Scientist: A lysine on a helical face of the target, a DUF305 domain-containing protein from Alphaproteobacteria, hydrogen-bonds to the CDR3 backbone of a 117-residue nanobody.

The target sequence is: MSMKTISITMALFSAFLTSAHAQDHGAHTGHVTKSEASESASTKAYREASKKMHGDMSENYTGDADVDFVRGMIPHHQGAIDMARVQLQYGKDPEIRKLAEEVIKAQETEIATMKAWLASKGQ

The starting nanobody is: EVQLVESGGGLVQPGGSLTLSCAASGFTDEIILMAWYRQAPGKKRELVAYINPDGNIYYMKSVKGRFTISRDNAKNSVYLQMNSLRAEDTAVYYCAAFILESPGGYWGQGTLVTVSS

What surrounds that lysine?

Colleague: Every structure and binding outcome here is a computed prediction, not a measurement. Numbering runs sequentially along each chain, without an antibody scheme. The lysine is target K115, and it meets the backbone of binder I99, L100 and S102. Nearby, binder I32 and L33 rest on target A112, while Y37, F98 and W107 gather around target A119. In CDR2, Y50 contacts target T113 and D54 pairs with target K105. Each design is compared with the incumbent, the best so far.

Scientist: Is the binder replacement L100->Q an improvement or a regression?

Colleague: A predicted regression, so leucine stays. L100 lies against target I81, E108 and I111, whereas the glutamine design cannot be placed reliably. A polar amide is probably a poor partner for two isoleucines.

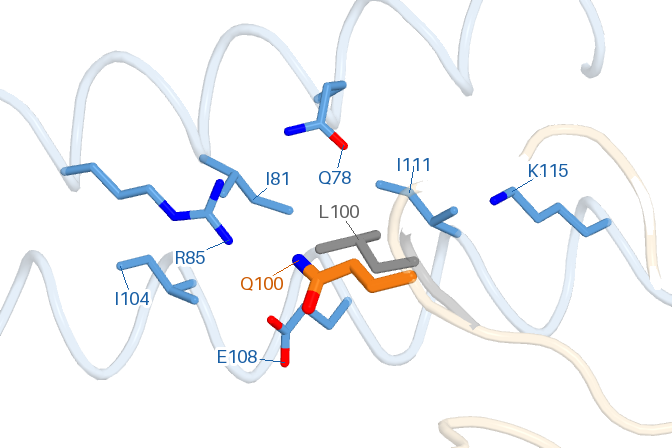
L100->Q laid onto the earlier pose, with the old side chain gray, the new one orange, and target residues including I81, E108, I111 and K115 blue. The close-ups each come from a single predicted structure, whose polar contacts are dashed; the text follows the consensus of the predictions, so the two can differ.

Scientist: Would Y50->V compromise the hold on the target?

Colleague: Yes, the modelled hold loosens, and tyrosine is kept. Y50 both touches and hydrogen-bonds to target T113. With valine, no dependable binding arrangement emerges, perhaps because such a short side chain cannot reach the helix.

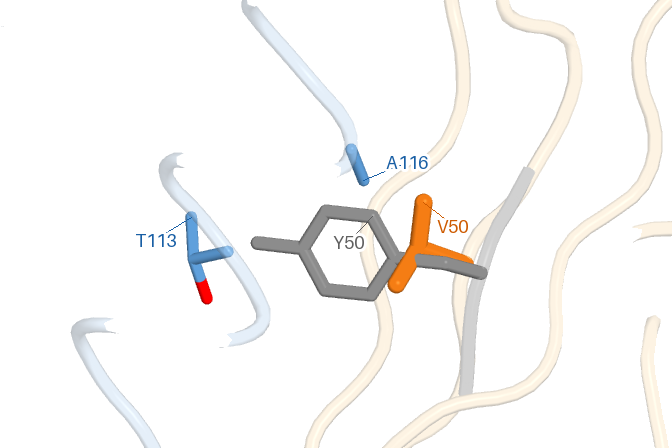
Y50->V laid onto the earlier pose, beside target T113 and A116.

Scientist: Could I32->L give a tighter hold?

Colleague: Yes, a tighter hold is predicted, and this becomes the incumbent. At this CDR1 position isoleucine touches target A112, while leucine also reaches E108. Binder L33 gains contact with target T113, though Y50 loses its hydrogen bond there. Moving the side chain's branch one carbon outward may fit the helix better.

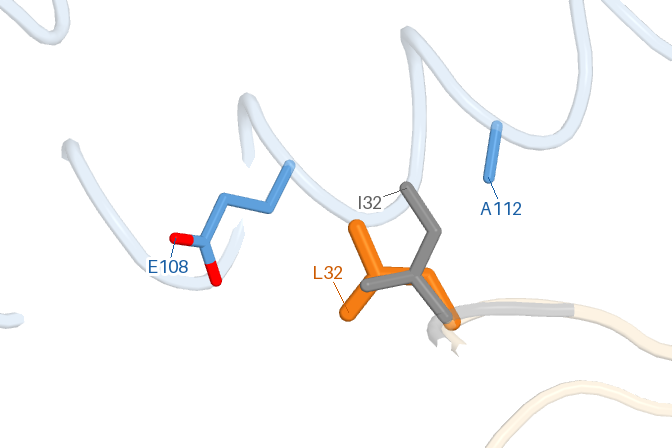
I32->L beside target E108 and A112.

Scientist: Does L32->T strengthen binding?

Colleague: No, predicted binding gets far weaker, so L32 stays. Leucine covers target E108 and A112, but the threonine design has no trustworthy placement. Being smaller and more polar than leucine or isoleucine, threonine probably offers too little nonpolar surface.

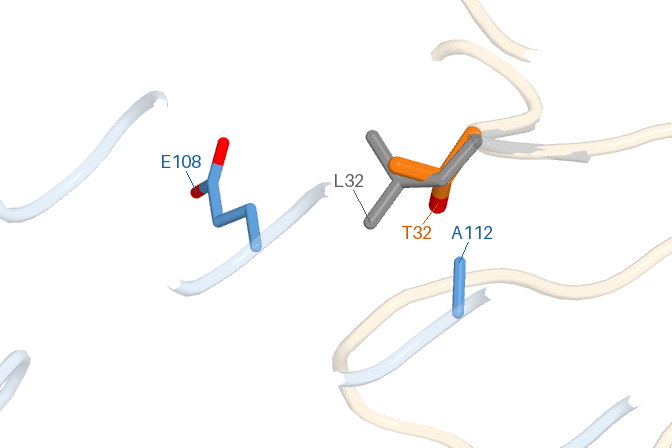
L32->T beside target E108 and A112.

Scientist: Before I order Y50->M, does it hurt binding?

Colleague: Yes, computed binding suffers, and Y50 remains. Methionine still lies against target T113, and binder N52 gains contact with target T109, so the contacts don't explain the loss. Since valine also fares worse, a broad, rigid ring may suit this spot.

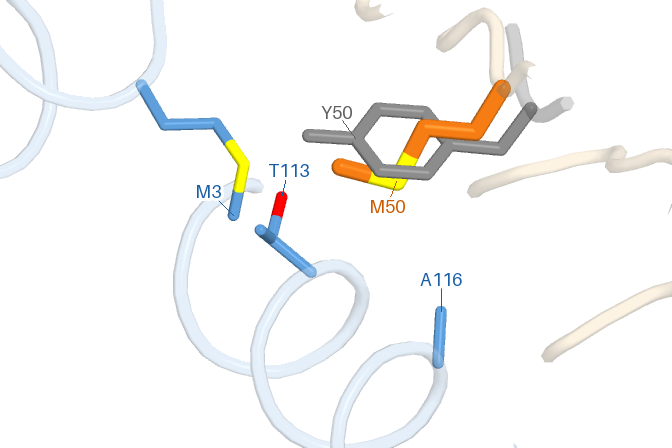
Y50->M with target M3, T113 and A116.

Scientist: Is S102->N bad news for binding?

Colleague: Yes, the prediction is far worse, and serine is retained. This CDR3 residue bonds to target K115 through its backbone, and with asparagine the binder's position becomes uncertain. Asparagine has the same backbone groups, so that contact alone doesn't account for the drop.

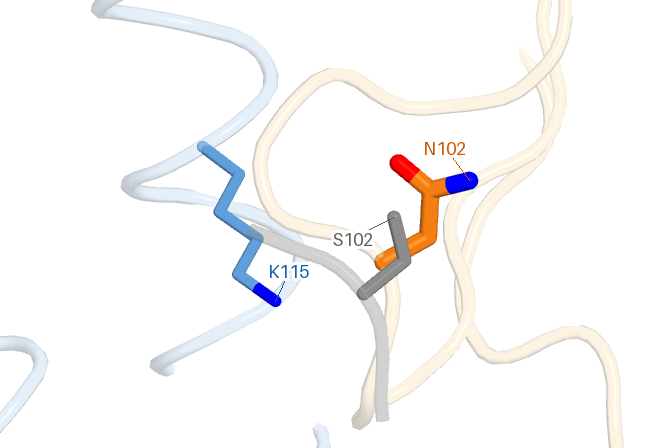
S102->N beside target K115.

Scientist: For binding, is D29->S a step forward or back?

Colleague: A predicted step forward, and S29 joins the incumbent. Neither residue at this CDR1 position keeps contact with the target, so there is no direct explanation. Removing a negative charge from a loop that approaches target E108 might help.

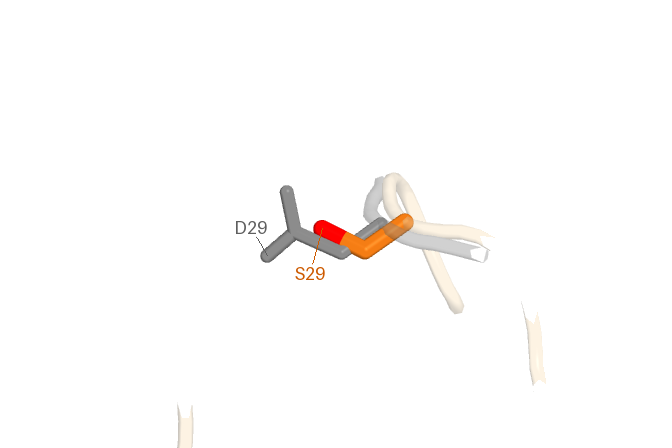
D29->S, with no target residue close enough to draw.

Scientist: Would P53->Y + D54->H + P103->D loosen the hold?

Colleague: Unlikely; the modelled hold stays about the same, and the incumbent stands. Position 53 stays clear of the target, H54 leans on target K105 where D54 only grazes K105 and T109, and position 103 still skims target K115. Binder E30 no longer sits near the like-charged target E108, but the combination brings no net gain.

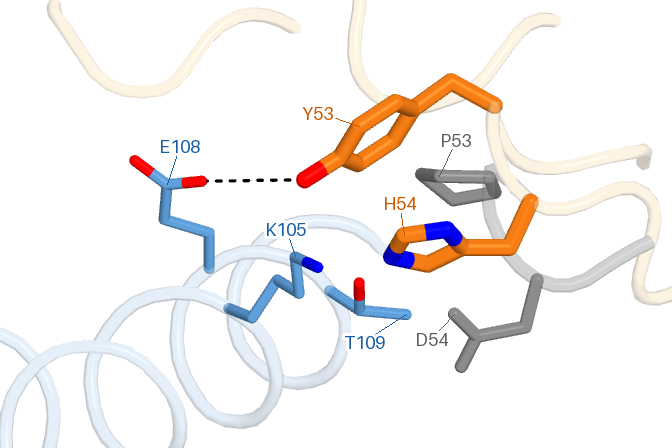
P53->Y + D54->H with target K105, E108 and T109.

Scientist: Could P53->D tighten the hold?

Colleague: Yes, it is expected to, and D53 is carried forward. Proline makes no lasting contact, whereas aspartate forms a salt bridge with target K105 and a hydrogen bond to T109. Framework R45 also gains a hydrogen bond to the backbone of target A119. A carboxylate complements both lysine's charge and threonine's hydroxyl, which plausibly explains the gain.

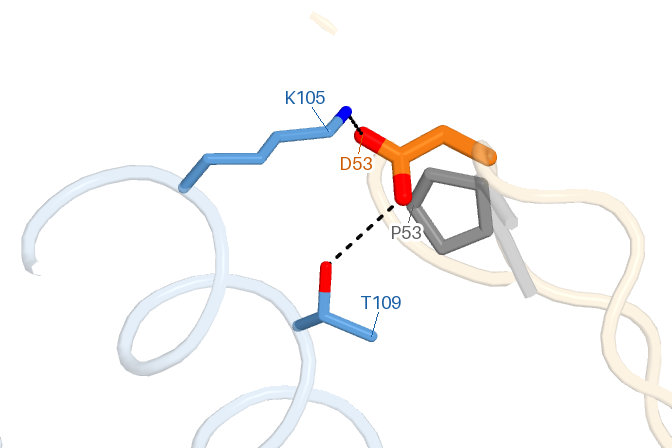
P53->D beside target K105 and T109.

Scientist: Does D54->N make binding stronger?

Colleague: No, predicted binding stays about the same, so D54 is kept. Its salt bridge with target K105 gives way to glancing contact with K105 and T109. The neighboring binder D53 may supply enough negative charge alone.

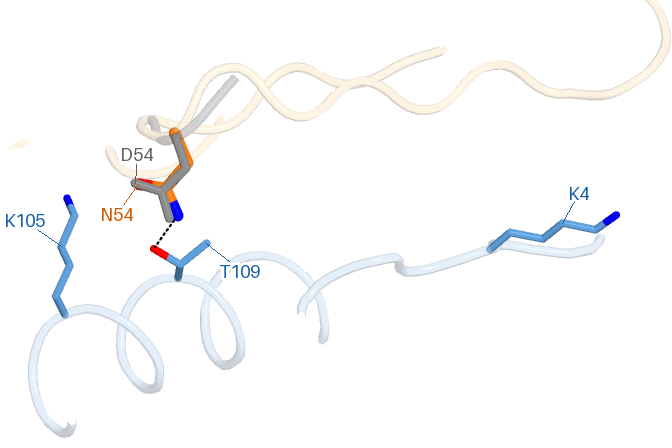
D54->N with target K4, K105 and T109.

Scientist: Before S102->E goes on the order sheet, does it cost any binding?

Colleague: No, it is essentially neutral in the prediction, and serine stays. Glutamate preserves the backbone hydrogen bond to target K115. Since a larger residue fits, size alone cannot explain the asparagine result.

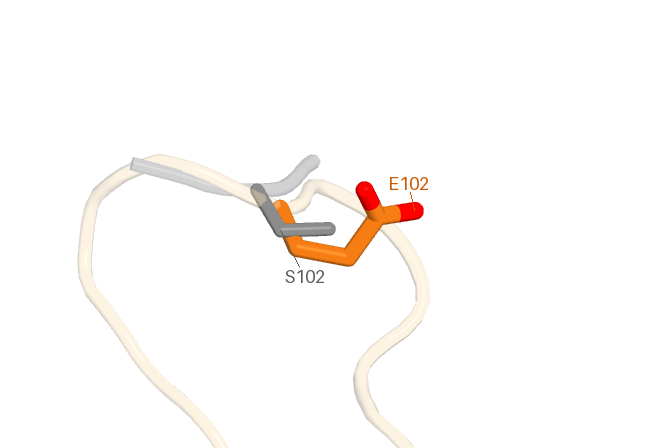
S102->E, with no target residue near enough to show.

Scientist: Does Y50->N + D53->S + D54->S spell trouble for binding?

Colleague: Yes, computed binding is far worse, and none is adopted. In the incumbent, Y50 rests on target T113, both aspartates pair with K105, and D53 bonds to T109. The new design finds no reliable pose. Losing the ring and both charges probably strips CDR2 of its grip, though no single replacement can be blamed.

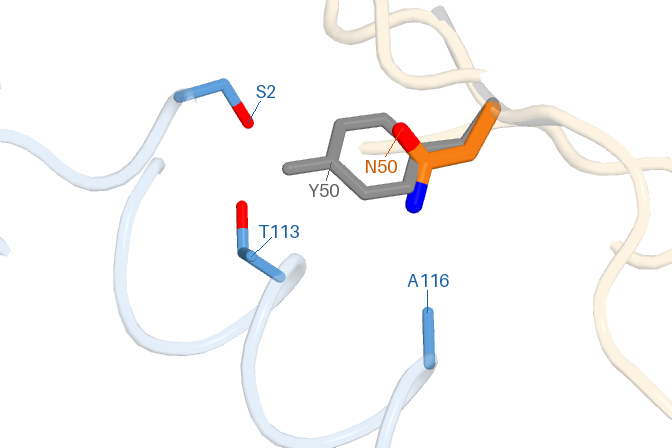
Y50->N laid onto the earlier pose, with target S2, T113 and A116.

Scientist: Is P103->E an improvement or a regression over the incumbent?

Colleague: Neither; it is predicted to perform on par, so the incumbent is unchanged. Proline and glutamate both merely brush target K115. An acid near a lysine does not guarantee a salt bridge.

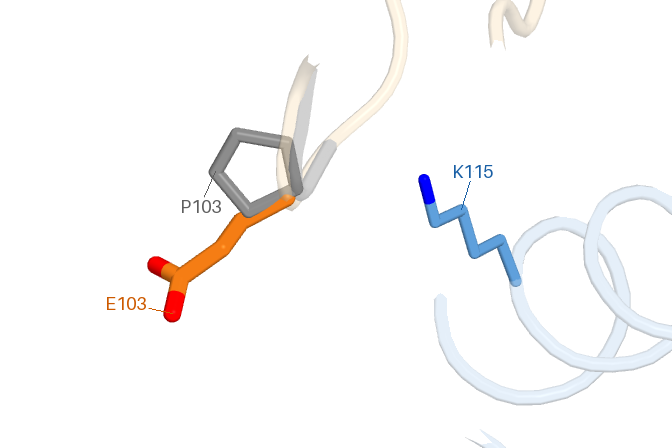
P103->E beside target K115.

Scientist: Would E30->K + I99->T + P103->E compromise the hold?

Colleague: Unlikely; the modelled hold tightens, and all three enter the incumbent. Binder E30 sits near target E108, another acid, while K30 has no persistent contact. T99 keeps the backbone bond that I99 makes to target K115, and position 103 still only grazes that lysine. Relief of charge repulsion is a reasonable guess, especially as P103->E alone is neutral, but neither of the other replacements is isolated.

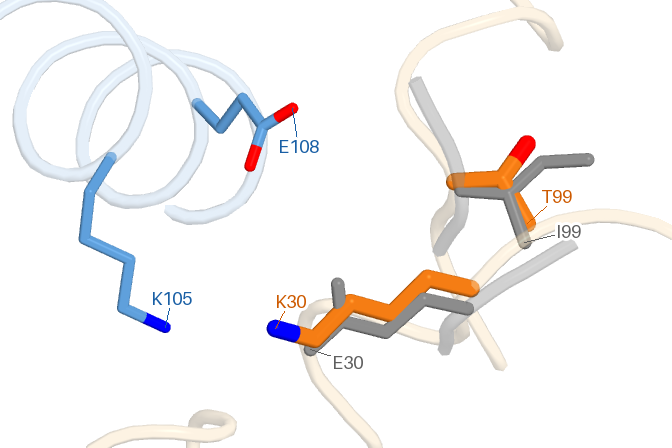
E30->K + I99->T with target K105 and E108.

Scientist: On this incumbent, could D54->N give a tighter hold?

Colleague: No, the expected hold again stays similar, and D54 remains. Here aspartate has a salt bridge to target K105 and a hydrogen bond to T109, while asparagine only skims T109. Such polar bonds may gain little over contact with water.

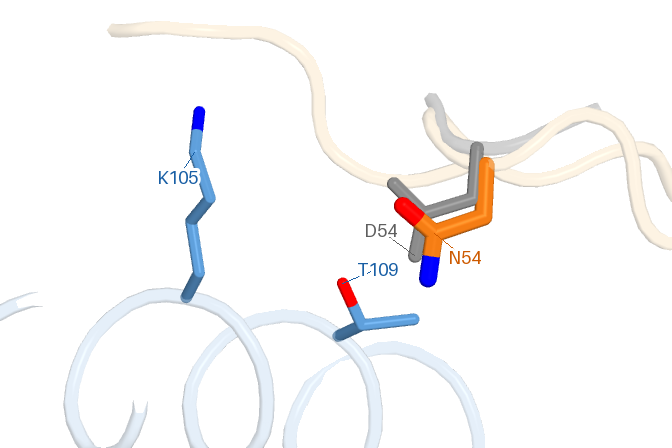
D54->N beside target K105 and T109.

Scientist: Does M34->T strengthen binding?

Colleague: No, computed binding is about level, and methionine stays. Neither side chain at this CDR1 position engages the target consistently, which fits the lack of change.

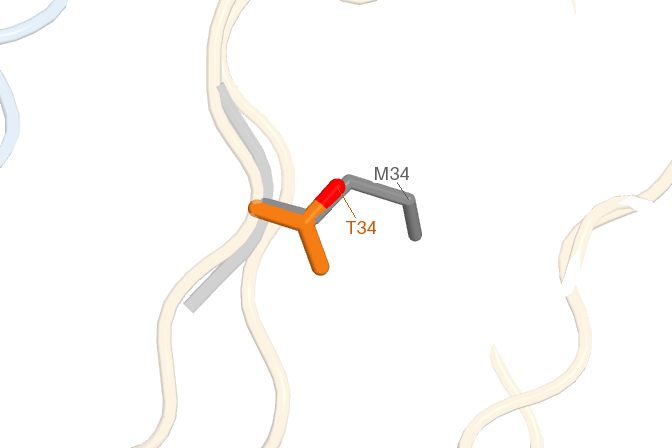
M34->T, with no target residue within drawing range.

Scientist: If I order K30->R + N52->L + S102->R, does binding suffer?

Colleague: No, the set is predicted to be neutral and isn't carried forward. Unlike K30, R30 forms a salt bridge with target E108. L52 settles against target T109, which N52 hardly reaches, and R102 retains the backbone bond to K115. The added contacts bring no overall benefit, and opposing effects could be hidden in the combination.

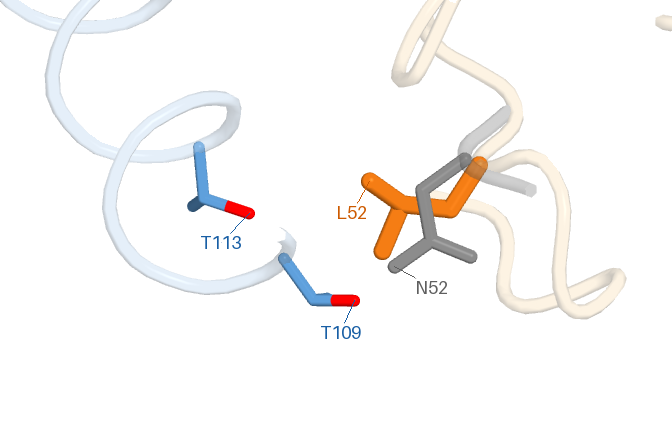
N52->L beside target T109 and T113.

Scientist: Is I57->T bad news for binding?

Colleague: Neither good nor bad in the prediction, so I57 is kept. This CDR2 position has no stable contact with either side chain, so its polarity probably matters little to the target.

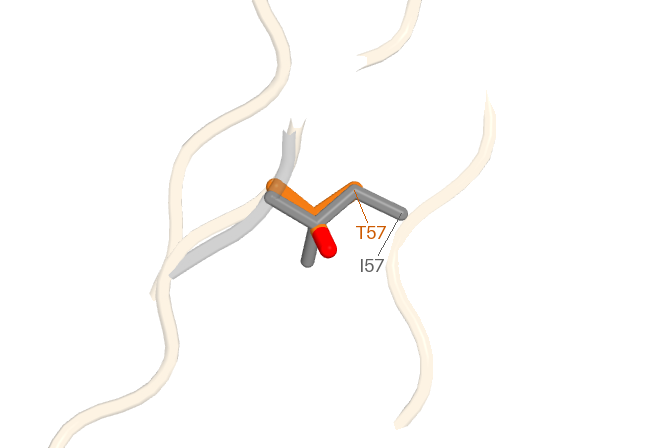
I57->T, with no target residue close enough to appear.

Scientist: Does F98->H + S102->T + E103->D come out as an improvement or a regression?

Colleague: A predicted regression, and the incumbent stands. F98 covers target K115, A116 and A119, but histidine misses A119, and binder L100 loses target I81. T102 keeps the backbone bond to K115, and position 103 still just brushes it. The smaller, more polar ring may loosen CDR3's packing, although the three effects can't be separated.

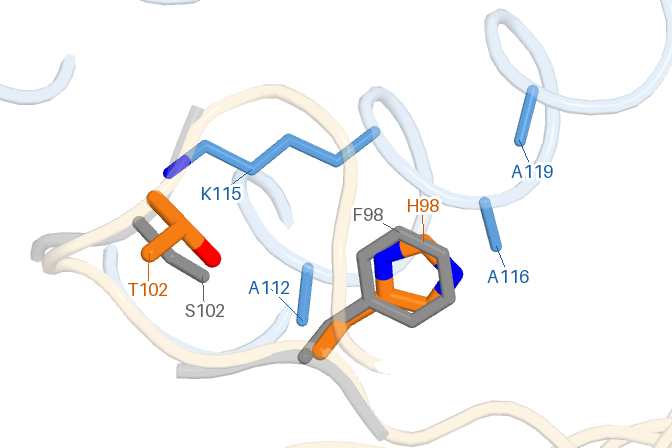
F98->H + S102->T with target A112, K115, A116 and A119.

Scientist: Which design is best overall?

Colleague: The one carrying D29->S + E30->K + I32->L + P53->D + I99->T + P103->E, which is predicted to bind far better than the start, with a confidently modelled interface.

Its sequence is: EVQLVESGGGLVQPGGSLTLSCAASGFTSKILLMAWYRQAPGKKRELVAYINDDGNIYYMKSVKGRFTISRDNAKNSVYLQMNSLRAEDTAVYYCAAFTLESEGGYWGQGTLVTVSS

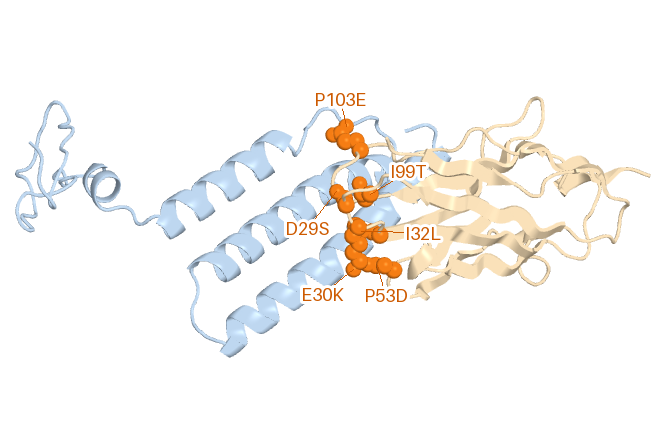
The whole final complex, with the target pale blue, the binder pale orange, and side chains that differ from the start as orange spheres.

Scientist: What does this target want from a binder?

Colleague: The predictions favor nonpolar and aromatic side chains along its helical face. That means leucine at binder 32 over target E108 and A112, tyrosine at 50 on T113, and leucine at 100 against I81, E108 and I111. Phenylalanine at 98 also looks preferable, on less direct evidence. Binder L33, Y37 and W107 extend the covered surface from target A112 to S120, though their replacements are untested.

For polar partners, the predictions favor a CDR3 whose backbone meets target K115 at positions 99, 100 and 102, and an acidic CDR2 near target K105 and T109. Aspartate at 53 helps. In the final design it bonds to T109 while D54 supplies the salt bridge, yet asparagine at 54 does about as well. Designs without the acids at binder 29 and 30 are also favored, although the effect at 30 isn't isolated.

They argue against glutamine at 100, threonine at 32, valine or methionine at 50, asparagine at 102, and removing the Y50 ring together with both CDR2 aspartates.